# Fitting a minibinder to an Mrr-like N-terminal domain

How can a small protein cover oily side chains while also satisfying the charged and polar groups among them? That is the problem posed by this largely helical site on a restriction system protein with an Mrr-like N-terminal domain, from unclassified Bacillota. The binder has 74 residues. Every structure and every effect on binding described here comes from computation, not experiment.

Target sequence: MPIPKYQEMMLPLLRYLSDGEKHTTKELYCYLSIFFNLTEEEVKQKMLNRNHGIFYDRLGWAKLYLQKAKLIESVARSTLKITSRGKEVLEDINLSELSPSFLVQFPEFELFLRKATR

Starting binder: NLTPEQQIIKNLFEEYKEAYRDMTGEDDEEIVRREALSSYVYGIDEAIDDFYELGFIDEEKHKKALEALKKLAQ

Computed backbone of the complex, before any changes:
Amino acid sequence: MPIPKYQEMMLPLLRYLSDGEKHTTKELYCYLSIFFNLTEEEVKQKMLNRNHGIFYDRLGWAKLYLQKAKLIESVARSTLKITSRGKEVLEDINLSELSPSFLVQFPEFELFLRKATR
Amino acid sequence: NLTPEQQIIKNLFEEYKEAYRDMTGEDDEEIVRREALSSYVYGIDEAIDDFYELGFIDEEKHKKALEALKKLAQ
């Protein structure tokens, strides 16, 4: 199974945090590798001459986007928790995927994109 | 002095570097910088595509940013 793109990871990541408790990034890494049915080799797959894997990188971007949209927050190094806004997003039972186009409705995410392209 | 395209890449690299630090718990700045550099091509190009598709950069800037990223990856 191909390694998911970070856009595909955002909704499952948010759902994992839906209990409102603190969770580590290691817990997220382990959960999502199982959620996407990744093999041990796919989890270890690396860019040539690099120390960490493609899956790890893409999870980092998924986390970054969710944080910029204020759907999750860091409560300590490598420790995340869902926000009230994130819980409200999950109340939409018809939501099948989060996308950057969905996230731009949030002013903080739009500002991140404007600053990044400035 | 950076071109506008190089500035976009630098901004995204700094954001990814912080995400990497948070994902790994690594505090050594040189290790964070080195490991983040090894990965920014895969994430930065996808973010640049998002910017274009959402209308934050035009087609010319999109092409220039991807080309600048390729040169840095060499």
């Amino acid at each position: 199974m191909p390694i998911p793109k970070y856009q595909e990871m955002m909704l499952p990541l948010l759902r994992y945090l839906s209990d409102g408790e603190k969770h580590t990034t290691k817990e997220l890494y382990c959960y999502l590798s199982i959620f996407f049915n990744l093999t041990e080799e796919e989890v270890k797959q690396k860019m040539l001459n690099r120390n960490h894997g493609i899956f790890y990188d893409r999870l980092g971007w998924a986390k970054l986007y969710l944080q910029k949209a204020k759907l999750i927050e860091s409560v300590a190094r490598s420790t995340l928790k869902i926000t009230s806004r994130g819980k409200e997003v999950l109340e939409d039972i018809n939501l099948s995927e989060l996308s950057p186009s969905f996230l731009v409705q949030f002013p903080e995410f739009e500002l991140f994109l404007r600053k990044a392209t400035r | 002095n950076l071109t506008p395209e190089q500035q976009i890449i630098k901004n995204l690299f700094e954001e990814y570097k912080e995400a990497y630090r948070d994902m790994t718990g690594e505090d050594d700045e040189e290790i964070v910088r080195r490991e983040a550099l090894s990965s920014y091509v895969y994430g930065i190009d996808e973010a640049i595509d998002d910017f274009y598709e959402l209308g934050f950069i035009d087609e010319e800037k999109h092409k220039k940013a991807l080309e600048a990223l390729k040169k840095l990856a060499q």

Each step edits the binder and is compared with the current lead, the best design so far.

## The first helix and its loop

In the model, does D22Y/D50Y tighten or loosen the complex? It loosens it greatly, leaving no reliable pose. In the starting design, D22 in the first helix forms a salt bridge with target K63 and a hydrogen bond with S74. D50 in the third helix hydrogen-bonds to target Y6, Q7 and Y65. Bulky, neutral rings may suit these polar sites poorly, but the step cannot separate the two edits.

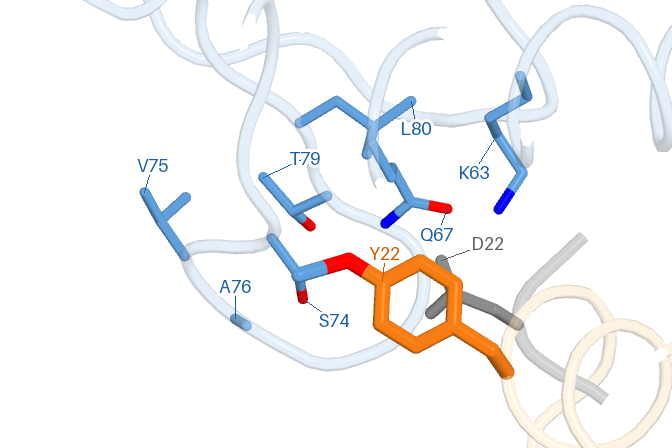
D22Y near target K63, S74 and A76, with the old side chain gray, the new one orange and target residues blue. These views use one predicted model apiece and draw its polar contacts as dashes; the text goes by what most predictions agree on, which may be fewer bonds.

How does D27T affect the predicted favourability of binding? It goes down, and the binder's placement becomes uncertain. D27, in the loop after the first helix, pairs with target R77. Threonine has no charge to offer the arginine, which probably explains the loss.

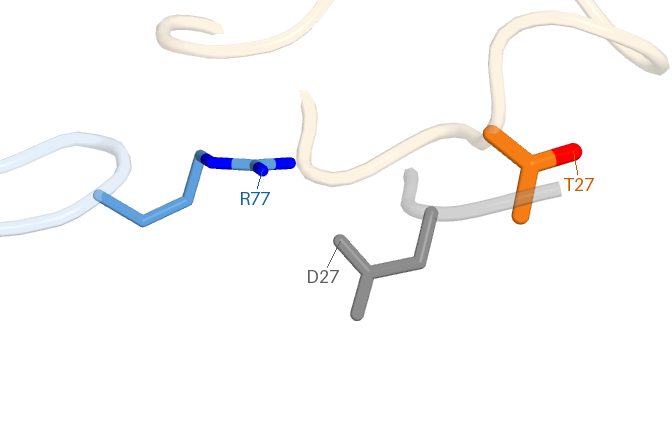
D27T beside target R77, with the variant laid onto the earlier design's pose.

Is predicted binding lower or higher after I8T/Y20W? Lower, with no trustworthy pose. Both residues lie in the first helix, I8 against target T117 and Y20 against H52. Threonine offers less oily surface and tryptophan needs more room, so either could be responsible.

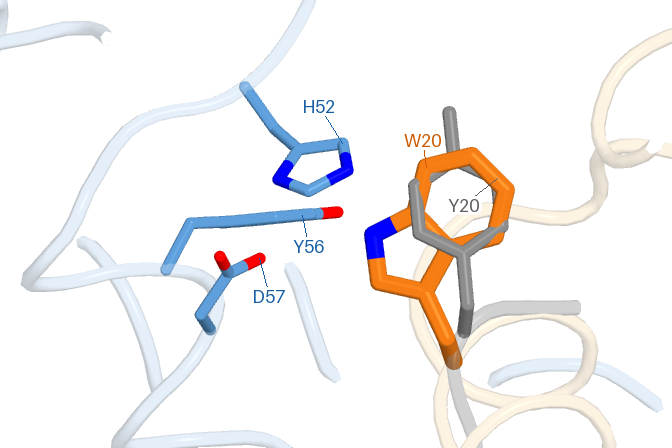
Y20W near target H52, Y56 and D57.

Does Y20H tighten or loosen the modelled complex? Neither; it is essentially unchanged. The smaller ring rests on target G60 instead of H52, while the binder's M23 and T24 lose their packing on target Y56. Tyrosine seems dispensable here, but the starting design remains the current lead.

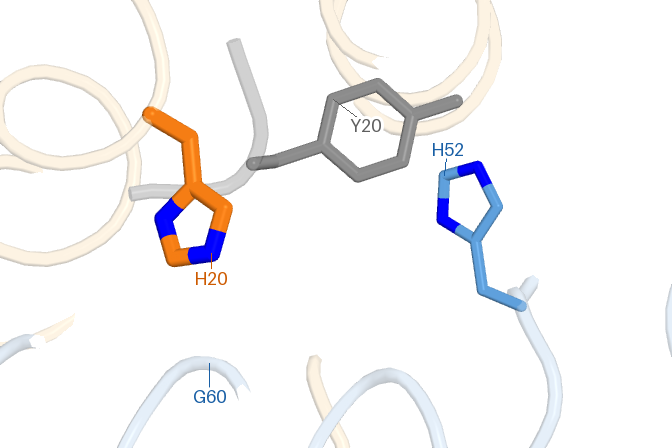
Y20H with target H52 and G60.

## The third helix and the loop beyond

What does E46Q do to the computed favourability of binding? It goes up, and this variant becomes the current lead. E46, in the third helix, packs on target Y6 and forms a salt bridge with R58. Glutamine keeps the packing and gives up the bridge, so the contacts alone do not explain the gain. A neutral amide may cost less to strip of water than a carboxylate.

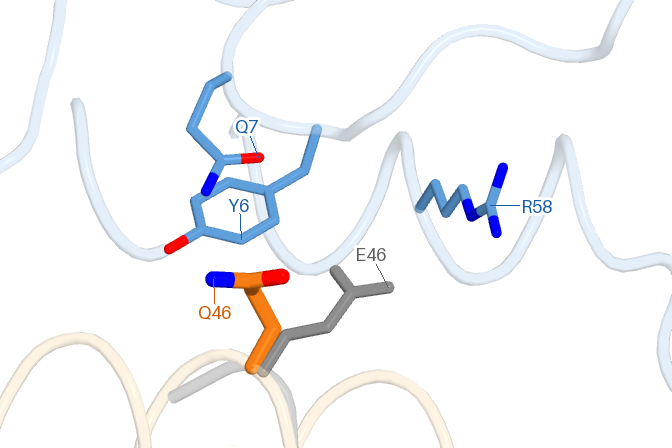
E46Q among target Y6, Q7 and R58.

Is binding expected to be lower or higher after F56S? Lower. From the loop after the third helix, F56 lies across target V104, E110, L113, R114 and T117. Serine only grazes L113 and T117. The binder's L54 gains contact with target L113, and its E15 with L64, but these apparently cannot replace the ring's broad nonpolar cover.

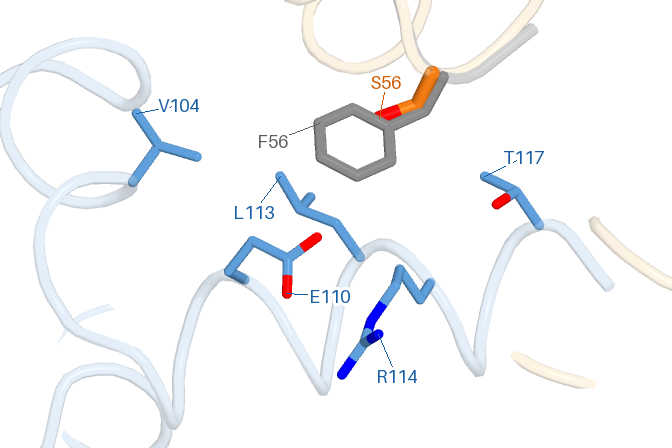
F56S facing target V104, E110, L113, R114 and T117.

## Polar contacts and packing along the helices

In the model, does N11E/E35K tighten or loosen the complex? It loosens it. N11, in the first helix, hydrogen-bonds to the target backbone at K115 and A116, whereas glutamate only packs on A116. In the second helix, E35 skims target N51 and H52, and lysine settles against N51. The lost hydrogen bonds are a plausible cause, though the lysine may contribute.

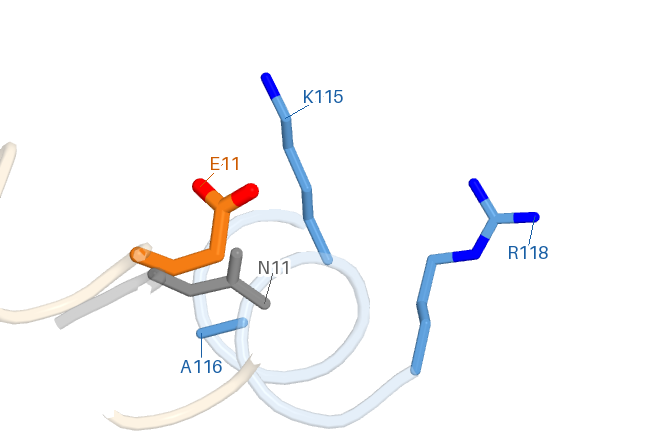
N11E near target K115, A116 and R118.

How does D22F affect the predicted favourability of binding? It goes down. Phenylalanine packs on target S74 and R77 and preserves backbone bonding with S78, but forfeits the K63 salt bridge and the S74 hydrogen bond. This site seems to value a small acid over a ring, which also fits the earlier step containing D22Y.

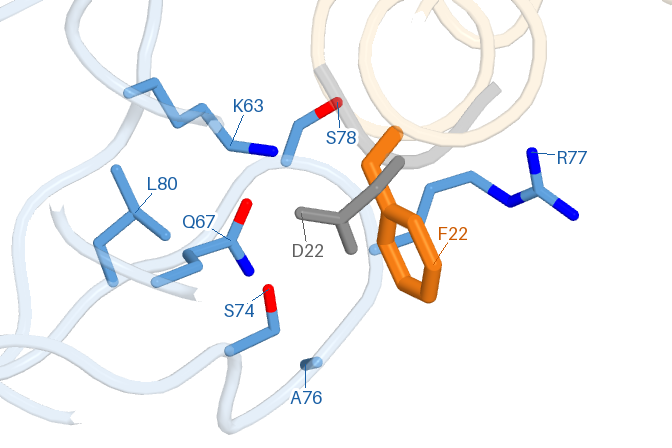
D22F among target K63, S74, R77 and S78.

Is computed binding lower or higher after E35D/D50N? Lower. D35 gains hydrogen bonds with target N51 and, through backbone, H52. N50 bonds to target Y6 and Y65 and packs on P100, just as D50 does in the current lead. The contacts do not explain the decline. Neutral asparagine might make weaker bonds, but neither edit is tested alone.

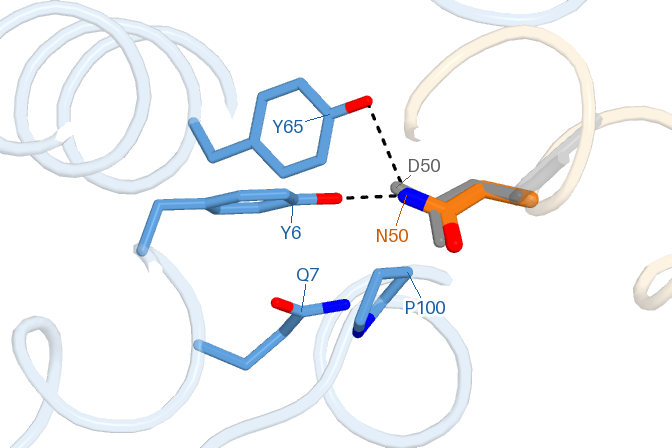
D50N with target Y6, Q7, Y65 and P100.

Does L12E/I57T tighten or loosen the modelled complex? It loosens it sharply, and no dependable pose emerges. L12, in the first helix, rests on target W61, while I57, in the loop after the third helix, rests on T117. Both edits put polar groups where hydrocarbon meets the target, and burying a glutamate would be especially costly.

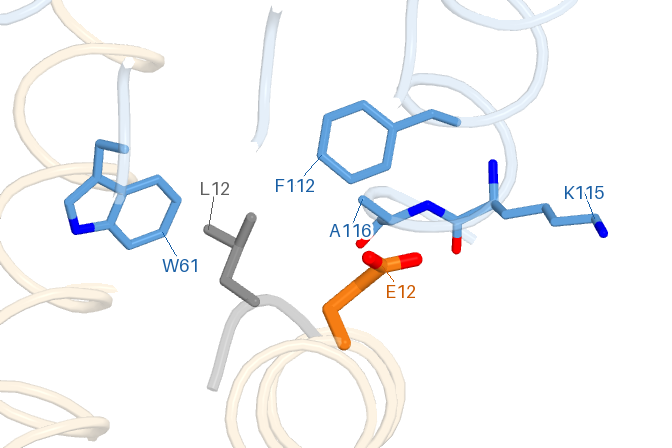
L12E near target W61, F112 and A116, with the variant laid onto the earlier design's pose.

What happens to the predicted favourability of binding with N11L? It goes down. Leucine packs on target K115 and A116 but cannot hydrogen-bond to their backbone, and the binder's I8 loses touch with target T117. Asparagine can donate hydrogen bonds, unlike leucine or charged glutamate, which suggests why both replacements appear in weaker models.

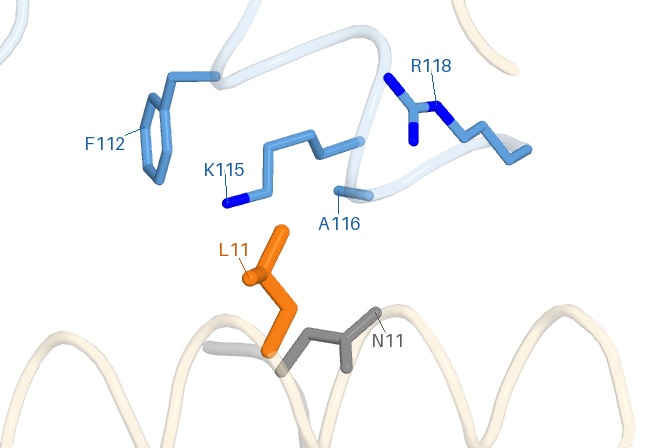
N11L beside target F112, K115 and A116.

Is predicted binding lower or higher after L12Q? Much lower, and the model cannot place the binder with confidence. Here a single edit swaps the leucine on target W61 for a neutral amide. Polarity without charge thus seems enough to disrupt this spot, and L12E could well account for the earlier paired result.

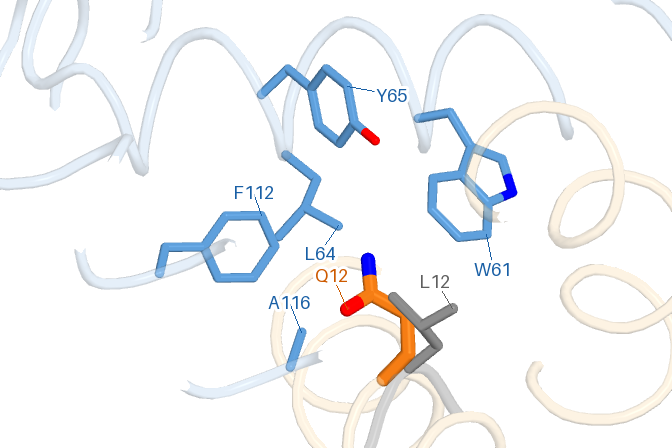
L12Q near target W61, L64, Y65 and F112.

## Around target W61 and the binder's third helix

In the model, does I44L/F51Y tighten or loosen the complex? It loosens it. Both positions lie in the third helix. L44 still touches target W61, and the binder's Y40 and A47 join it, but L12 shifts from W61 to target A116. Y51 keeps phenylalanine's packing on target L113, A116 and T117 and adds a hydrogen bond to the L113 backbone, while the binder's I57 leaves T117. The rearrangement may cost more than the new bond returns, though either edit could cause it.

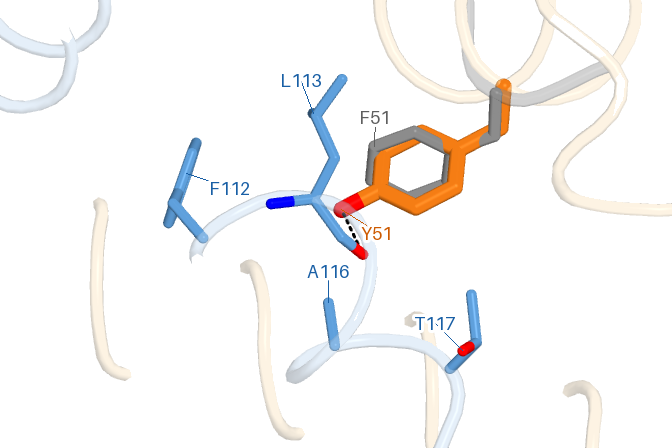
F51Y against target L113, A116 and T117.

How does I44V/L54F affect the computed favourability of binding? It goes down. V44 stays on target W61, again joined by the binder's Y40 and A47. Further along the third helix, F54 covers target P100 and S101 as leucine does. Elsewhere, N11 loses its bond to target A116 and S38 leaves target R50. The larger ring may nudge the binder out of position, but its effect is not isolated.

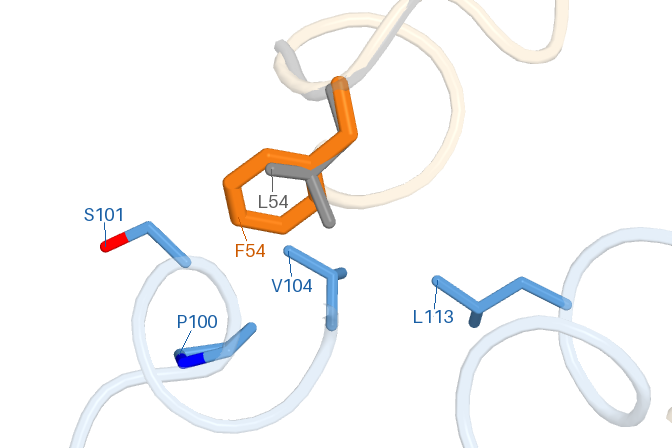
L54F near target P100, S101 and V104.

Is predicted binding lower or higher after Y42D/I44A? Much higher, making this the current lead. Y42, in the loop before the third helix, packs on target M47. Aspartate instead forms a salt bridge with target R58 and a backbone hydrogen bond with W61, despite lying near the like-charged D57. A44 still touches target W61, as now do the binder's Y40 and A47, while L12 reaches target F112.

Those packing gains also accompany I44V/L54F, so they are unlikely to be the whole explanation. The new charge pair and the room left by alanine may work together, and neither edit can take sole credit.

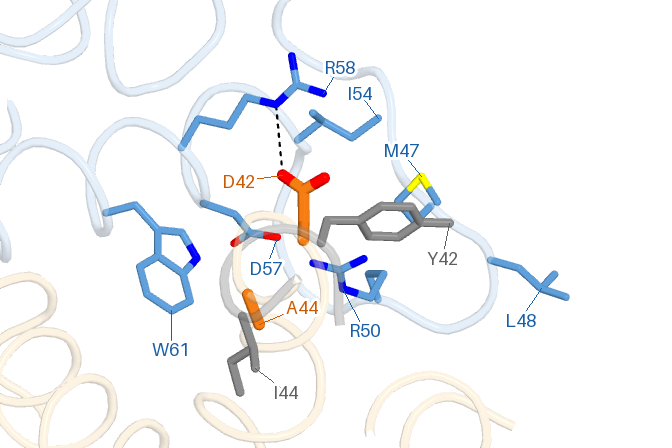
Y42D/I44A among target M47, D57, R58 and W61.

Does Y40F tighten or loosen the modelled complex? Neither; it stays about the same, and the current lead stands. This second-helix ring still packs on target W61 and adds a backbone hydrogen bond to it. The binder's Y16 also gains contacts with target D57, G60 and L64. These bring no clear advantage, and the tyrosine hydroxyl appears to matter little.

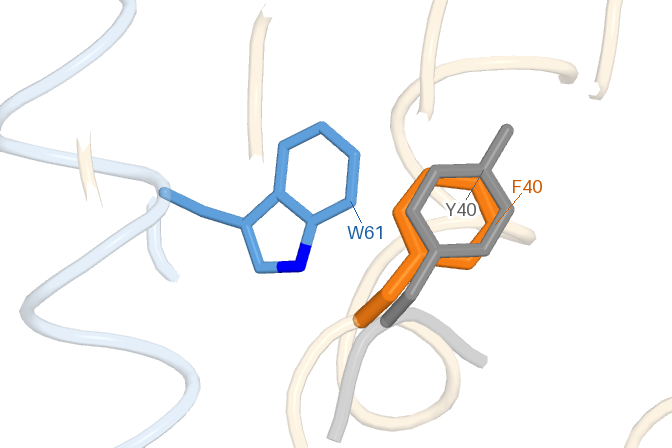
Y40F against target W61.

What does D50E do to the predicted favourability of binding? It goes down, so the edit is dropped. Glutamate keeps the hydrogen bonds to target Y6 and Y65 and adds one to Q7, while the binder's F56 loses contact with target V104. The contacts give no clear explanation. The longer, more flexible side chain may be harder to hold in place.

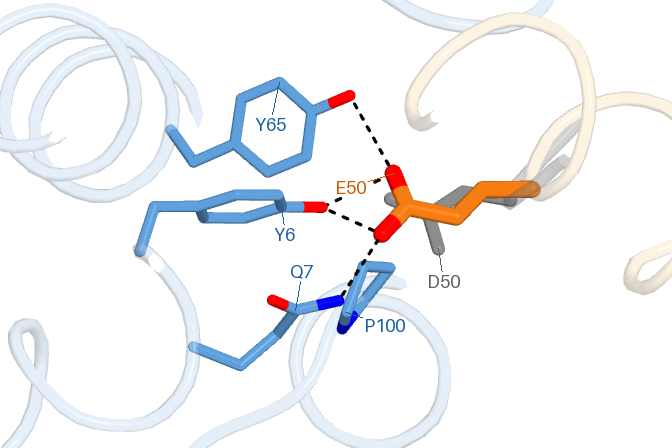
D50E with target Y6, Q7, Y65 and P100.

## What this target wants

The best design overall carries Y42D/I44A/E46Q. It is predicted to bind far better than the starting design, with a confidently modelled interface.

Final binder: NLTPEQQIIKNLFEEYKEAYRDMTGEDDEEIVRREALSSYVDGADQAIDDFYELGFIDEEKHKKALEALKKLAQ

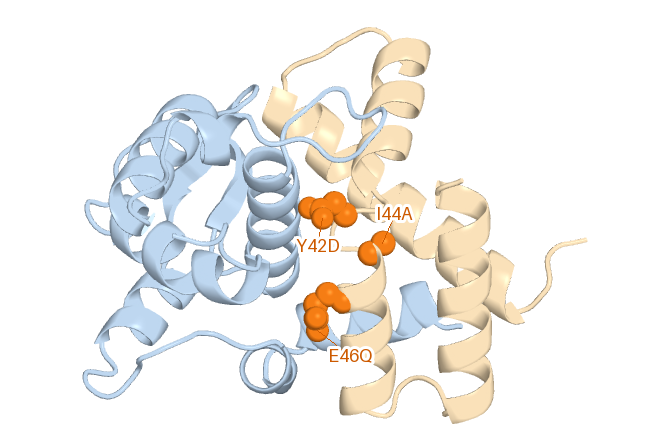
The final complex, with the target pale blue, the binder pale orange and side chains that differ from the start as orange spheres.

The predictions favor nonpolar cover from the binder's L12 on target W61 and F112, and from F56 on the patch around target L113. A ring at binder position 40 also meets W61, with tyrosine and phenylalanine about equal.

Around that packing, they favor short polar side chains on the binder: N11 for the target backbone at K115 and A116, D22 for K63 and S74, D27 for R77, and D50 for Y6 and Y65. Near target R58 and W61, they favor neutral Q46 and the combination of D42 with a small A44.

They argue against a polar residue at binder position 12, a small polar one at 56, leucine at 11, a ring at 22, loss of the charge at 27 and a longer acid at 50. Extra contacts alone are a poor guide, since several variants add them and are still predicted to bind less well.